# Substitutions in a nanobody against a Haloarcula output domain protein

The target is a halobacterial output domain-containing protein from Haloarcula, possibly just one domain of it.

Target sequence: MHIHSDESDEVDAERRYNRVLSAIYQQTSPMQRPGVTLETVCLTLVAHGSFERTGVKASLQAALDNDDAIAYKDEDGQLRFALLTDDSVDRLVAEYPEVADHDTIREYREDP

Starting nanobody, numbered sequentially: EVQLVESGGGLVQAGGSLRLSCVASGIIIDGRLMAWYRQPPGNERDWVATITKSYTFYADSVKGRFTVSRDNAKNTLYLQMNSLEPEDTATYYCWDFVHEIWGQGTLVTVSS

Backbone model:
Amino acid sequence: MHIHSDESDEVDAERRYNRVLSAIYQQTSPMQRPGVTLETVCLTLVAHGSFERTGVKASLQAALDNDDAIAYKDEDGQLRFALLTDDSVDRLVAEYPEVADHDTIREYREDP
Amino acid sequence: EVQLVESGGGLVQAGGSLRLSCVASGIIIDGRLMAWYRQPPGNERDWVATITKSYTFYADSVKGRFTVSRDNAKNTLYLQMNSLEPEDTATYYCWDFVHEIWGQGTLVTVSS
């Protein structure tokens, strides 16, 4: 029977997705720039966890697809991932005013 | 197997325009986090632009001159380069975030 395998794979991917979002939330500094780098997420979920790097990156991509997260380049040139929430958006726009012009941010602020 | 193939490079005079193409296979590029990089002769790869599902961001040196777009039906990413300067001379690479795959590159030479 393939149903259990398909359901198990879907549950594993959903668990990884939720763990990725949780890692972004928990590892974002309230006193510094919003969001976290890929390497920060991987430290928790790959190096000290049981997920594969490519899987974590697939979950990050899915978070962008679902508008659960946004990606941006910080002042040091690092790619960062921030949750698309009221708090994160407010901090992101305050720290990087040009981000307010991005369609995803503008649409979120109009219809959260 | 994921593969990216760049094309469209060549010799162009300063002030001119070129459009680069990156044809992808093994992935569907719709909504996907992808980027253009360039490697000037004898230097490291520099980030040029990144595209996500609903927005694009650019290095300061190319803002207003370069535009990233994609044609999902052709599974192709584009880099439209206008007002080219000799400093834009480089091998241009297309890049996929999830698999960290690079294309072979396409050489752009901008002459005075």

All structures and outcomes here are computed predictions, and none has been measured.

1. S54H replaces a CDR2 serine that hydrogen-bonds to target Thr104. The variant comes out far ahead in the prediction and becomes the working design. His54 lies against target Leu64, Ile70 and Thr104, hydrogen-bonds to Asp67, and bonds through its backbone to His102. The imidazole probably fills space that serine leaves empty while still offering polar contacts.

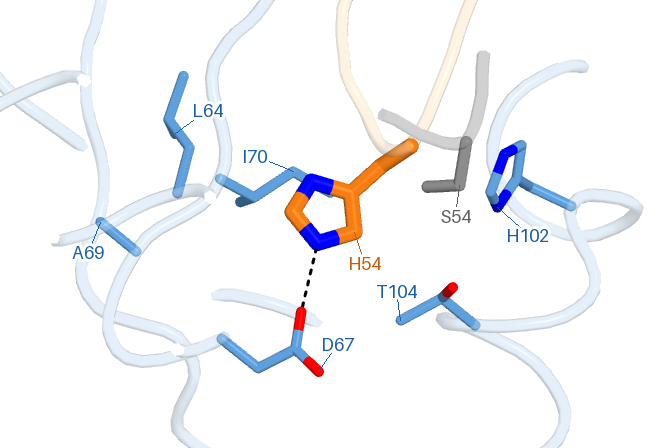
S54H near target Leu64, Asp67, Ile70 and Thr104 (blue), with the old side chain (gray) overlaid on the pose of the new (orange). Here and below, any dashes link polar atoms that lie close in one sampled model; only those that persist from model to model count as bonds in the text.

2. F57E puts a carboxylate in place of a CDR2 ring resting on target Tyr72 and Lys73. It is computed to be strongly unfavorable. Glu57 hydrogen-bonds to the target's Lys73 backbone but leaves Tyr72 and sits near Glu98, and binder His54 loses its bond to target Asp67. In this setting, lost packing and charge repulsion are plausible costs.

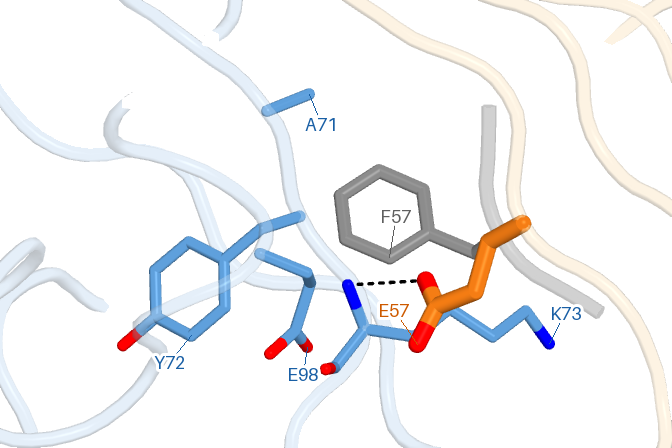
F57E beside target Tyr72, Lys73 and Glu98.

3. Y55K, F57M and V98Y change the CDR2 rings lying on target Glu98, Val99 and His102 and on Tyr72 and Lys73, plus a CDR3 valine touching target Lys57, Ala58 and Gln61. This variant falls far behind in the prediction. It cannot be placed reliably on the target, so the cause is unresolved.

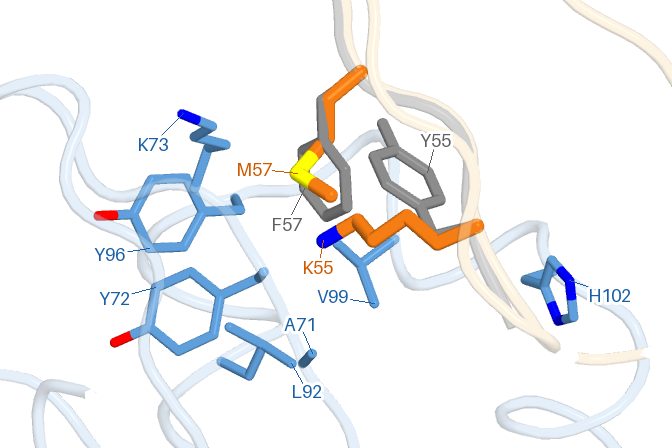
Y55K and F57M overlaid on the earlier pose, near target Tyr72, Lys73 and His102.

4. R32A trims a CDR1 arginine that only grazes target Gln61. The substitution is computed to be highly unfavorable. Ala32 grazes the same residue, while binder Tyr55 trades target Glu98 for Ile70. These small shifts do not explain so large a loss.

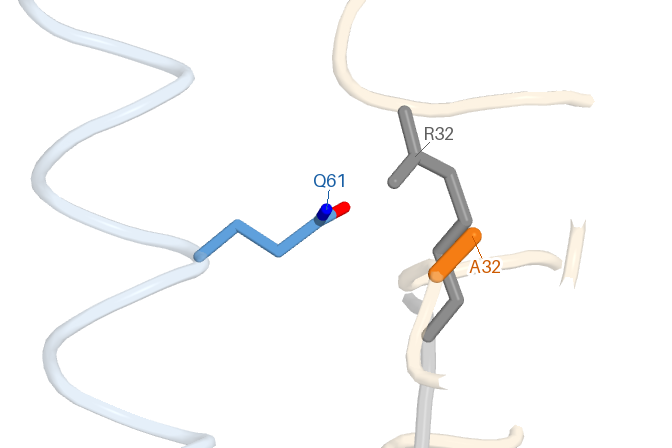
R32A next to target Gln61.

5. L33K, T50H and T52V come together. CDR1 Leu33 sits against target Leu64, Leu79 and Phe81 with its backbone bonded to Gln61, and the two CDR2 threonines brush target Lys73 and Ala71. The prediction puts the variant far behind, without a dependable pose. A charge in that hydrophobic patch could be costly, although its effect is not isolated.

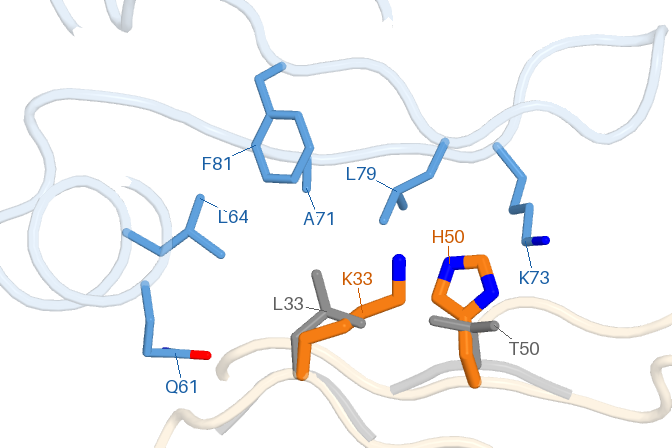
L33K and T50H on the earlier pose, with target Leu64, Lys73, Leu79 and Phe81.

6. H54R, Y55N and V98L replace the histidine among target Leu64, Asp67 and Ile70, the tyrosine on target Glu98, Val99 and His102, and the valine on the target's Lys57 helix. The set is computed to be unfavorable. Arg54 forms salt bridges with target Asp67 and Glu107, Asn55 hydrogen-bonds to target Asp103 and Thr104, and Leu98 rests on target Lys57 and Ala58. However, the histidine's packing disappears, as do the bonds from binder Lys53 to target Asp65 and Asp67, which may outweigh the gains.

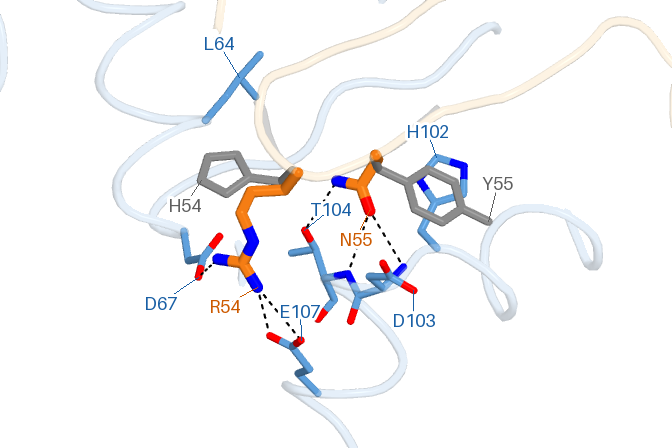
H54R and Y55N near target Asp67, Thr104 and Glu107, with the old binder overlaid on the new pose.

7. L33S, H54Y and Y55M alter the leucine on the target's Leu64, Leu79 and Phe81 patch, the histidine bonded to target Asp67, and the tyrosine on target His102. The variant comes out far behind in the prediction. No trustworthy complex emerges, so lost hydrophobic cover at binder position 33 is only one possible cause.

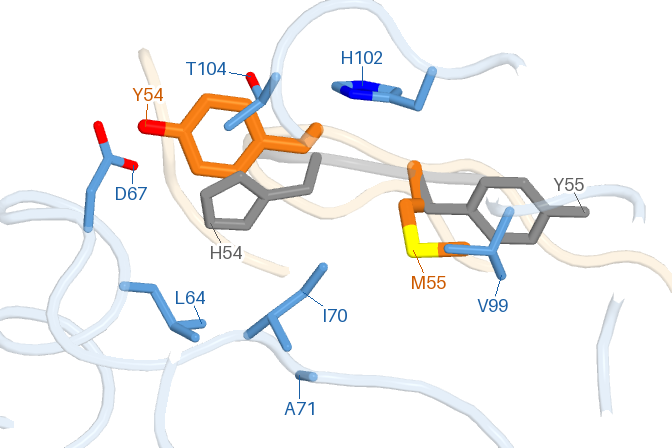
H54Y and Y55M on the earlier pose, beside target Asp67, Ile70 and His102.

8. Y55N, F97W and V98L change the tyrosine on target Glu98, Val99 and His102, the CDR3 phenylalanine among target Leu38, Lys57, Leu60, Leu79 and Phe81, and the valine on target Lys57, Ala58 and Gln61. The combination is computed to be favorable, and all three enter the working design. Trp97 keeps most of the phenylalanine's contacts, Leu98 touches target Lys57 and Ala58, and Asn55 makes only glancing contact. The larger indole may fill the hydrophobic site better, but it is never tested alone.

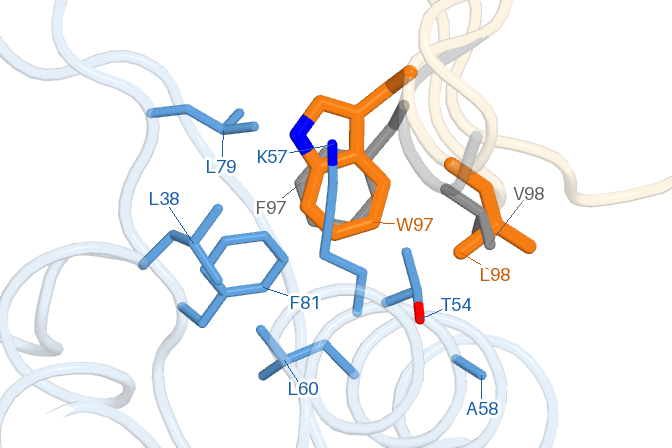
F97W and V98L among target Lys57, Ala58, Leu60, Leu79 and Phe81.

9. T52V, N55E and F57G affect two CDR2 residues lightly touching target Ala71, Val99 and His102, and the ring on target Tyr72 and Lys73. The result is computed to be very unfavorable. Val52 reaches target Leu64, while binder His54 loses target Leu64, Asp67 and Ile70. Glu55 gains hydrogen bonds but approaches target Asp103, and Gly57 holds no lasting contact. Lost packing and like charges may both contribute.

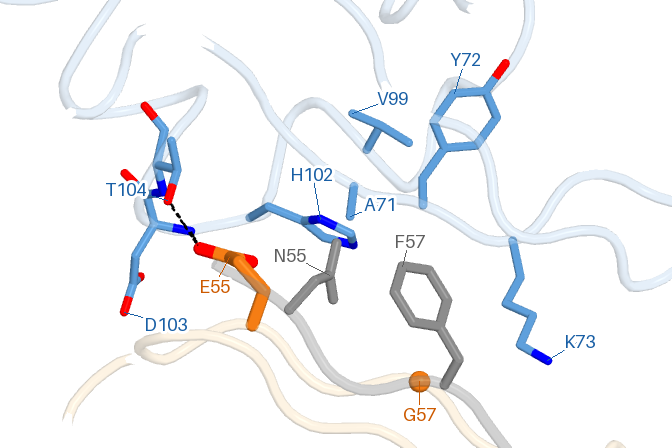
N55E and F57G with target Tyr72, Lys73, Asp103 and Thr104.

10. L33T, T50L and F57W replace the leucine on target Leu79 and Phe81, a threonine skimming target Lys73, and the ring on target Tyr72 and Lys73. In the prediction this lands far behind. Leu50 meets target Lys73, and Trp57 spreads over target Tyr72, Glu98 and Val99. Thr33 adds a hydrogen bond to target Gln61 but leaves the hydrophobic patch, a loss the new contacts may not repay.

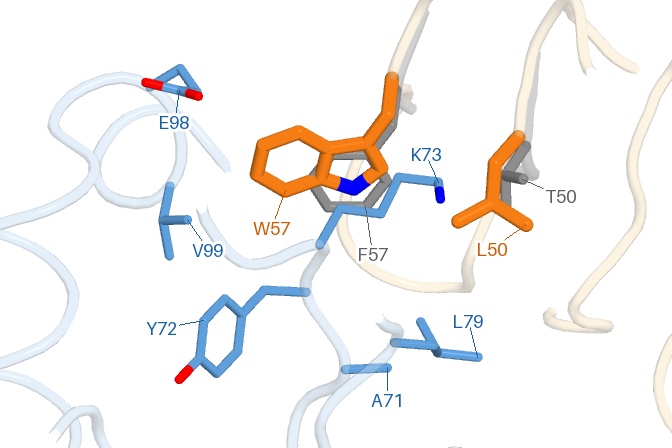
F57W and T50L near target Tyr72, Lys73, Glu98 and Val99.

11. G31N, H54L and L98E change a CDR1 glycine whose backbone bonds to target Gln61, the histidine bonded to target Asp67, and the leucine on target Lys57 and Ala58. They are computed to be strongly unfavorable together. The model finds no convincing placement, leaving no contacts to explain why.

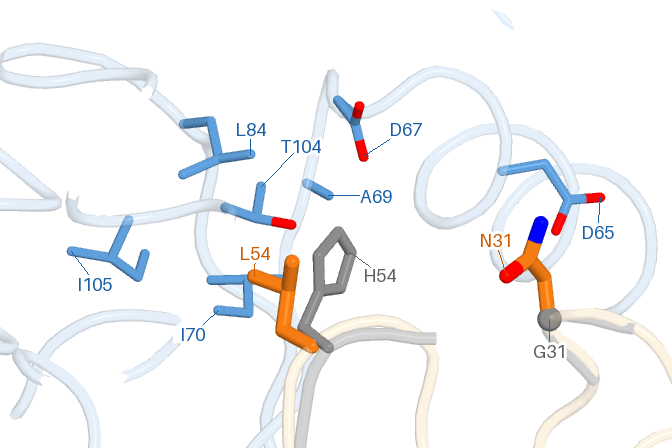
H54L and G31N on the earlier pose, with target Asp65, Asp67 and Ile70.

12. L33I, K53R and H54V swap the leucine on target Leu79 and Phe81, the CDR2 lysine engaging target Asp65 and Asp67, and the histidine on target Leu64, Ile70 and Thr104. The variant trails far behind in the prediction. Ile33 still covers its patch, and Arg53 keeps the bridge to target Asp67 but releases Asp65. Val54 loses target Leu64, Asp67 and Thr104, so thinner CDR2 contact seems the likelier cost.

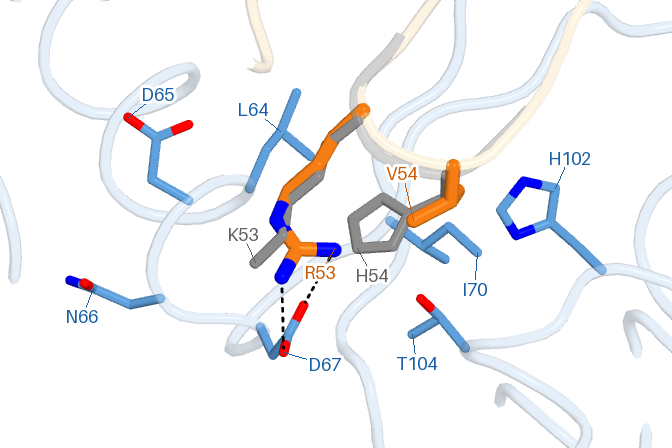
H54V and K53R beside target Asp65, Asp67, Ile70 and His102.

13. R32L, T56Y and L98A replace the arginine grazing target Gln61, a CDR2 threonine without a steady partner, and the leucine on target Lys57 and Ala58. This is computed to be highly unfavorable. Leu32 and Ala98 touch target Gln61, and Tyr56 reaches target His102. The contacts explain little, though R32A suggests that losing the arginine could contribute.

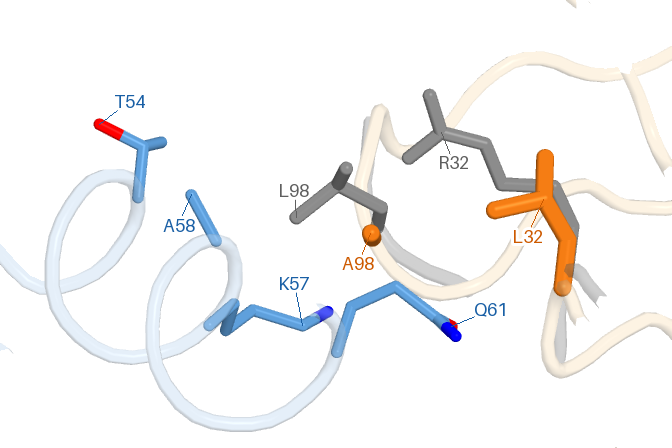
L98A and R32L near target Lys57, Ala58 and Gln61.

14. G31Y, W97Q and L98W alter the glycine bonded to target Gln61, the indole on target Lys57, Leu60, Leu79 and Phe81, and the leucine on target Lys57 and Ala58. The prediction leaves this variant far behind, with its position uncertain. Glutamine probably suits the hydrophobic site poorly, but either new aromatic could also interfere.

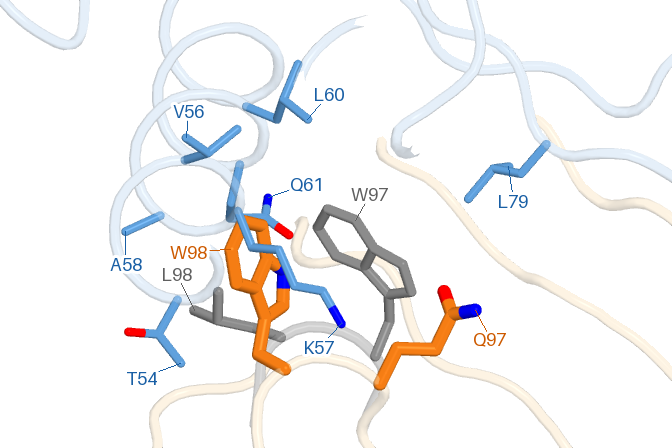
W97Q and L98W on the earlier pose, among target Lys57, Leu60 and Leu79.

15. G31D, N55S and E100A change the glycine at target Gln61, the asparagine brushing target Val99 and His102, and a CDR3 glutamate salt-bridged to target Arg53 and Lys57. The trio is computed to be very unfavorable and yields no reliable complex. All variants replacing binder Gly31 share this fate, hinting at a backbone constraint, though each carries other substitutions.

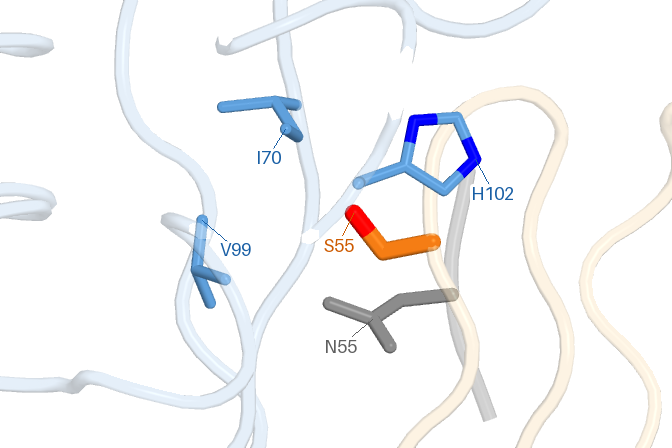
N55S with target Ile70, Val99 and His102.

16. F57D, W97Q and L98Q put polar groups in place of the ring on target Tyr72 and Lys73 and the CDR3 pair covering target Lys57, Ala58, Leu60, Leu79 and Phe81. The variant comes out far behind in the prediction. It has no well-defined pose, plausibly because two loops lose hydrophobic surface at once.

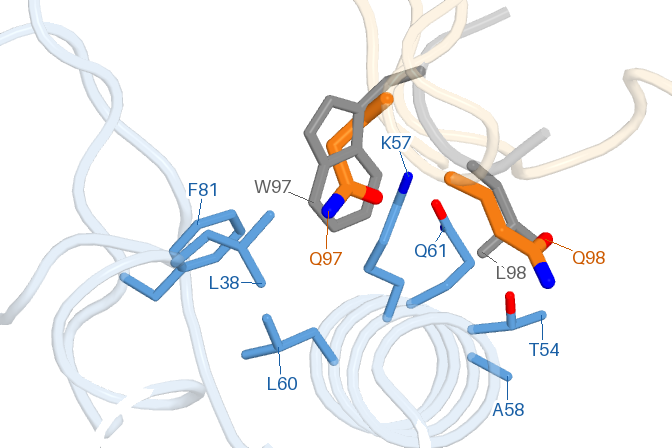
W97Q and L98Q beside target Lys57, Ala58, Leu60 and Phe81.

17. F57E, H99D and E100D replace the ring on target Tyr72 and Lys73, a CDR3 histidine with no stable contact, and the glutamate paired with target Arg53 and Lys57. The variant comes out ahead in the prediction and becomes the working design. Glu57 again bonds to the target's Lys73 backbone, but now touches Tyr72 and His102 without closely approaching Glu98. Binder Tyr37 gains a hydrogen bond to target Lys73, and His54 bonds to the target's Asp65 backbone as binder Lys53 loses its polar contacts. Asp99 stays unengaged, and Asp100 gives up the salt bridges. Different seating of Glu57 may explain the contrast with variant 2, but no single substitution can take the credit.

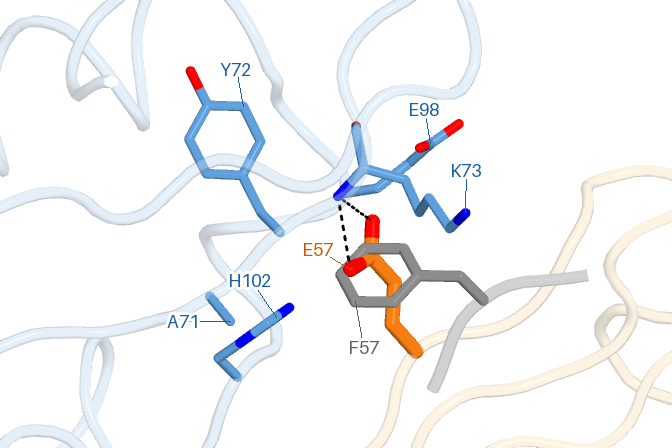
F57E among target Tyr72, Lys73, Glu98 and His102.

Variant 17 is the best design overall, far ahead of the start in the prediction and with a confidently modelled interface. It carries S54H, Y55N, F57E, F97W, V98L, H99D and E100D.

Final sequence: EVQLVESGGGLVQAGGSLRLSCVASGIIIDGRLMAWYRQPPGNERDWVATITKHNTEYADSVKGRFTVSRDNAKNTLYLQMNSLEPEDTATYYCWDWLDDIWGQGTLVTVSS

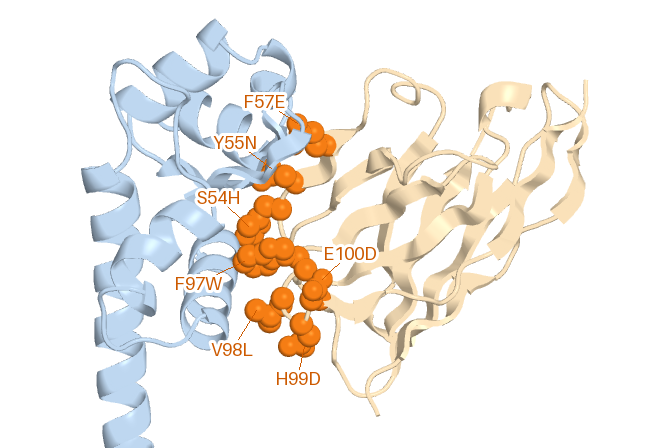
The final complex, with the target pale blue, the binder pale orange and the substituted side chains as orange spheres.

The predictions favor a binder that covers the target's hydrophobic Leu60, Leu64, Leu79 and Phe81 with leucine at 33 and a large aromatic at 97, supported by leucine at 98 and backbone hydrogen bonds to target Lys57 and Gln61. In CDR2 they favor histidine at 54, the only gain isolated by a single substitution, beside Lys53 and facing target Asp65 and Asp67. Binder Asn55 can hydrogen-bond around target Thr104, while framework Tyr37 and Trp47 meet target Lys73. Binder position 57 accepts phenylalanine or, depending on the surrounding sequence, glutamate, and salt bridges from position 100 appear dispensable. The predictions disfavor removing binder Arg32 and, on the evidence of combined substitutions only, replacing Gly31 or His54 or putting polar side chains at 33, 97 or 98.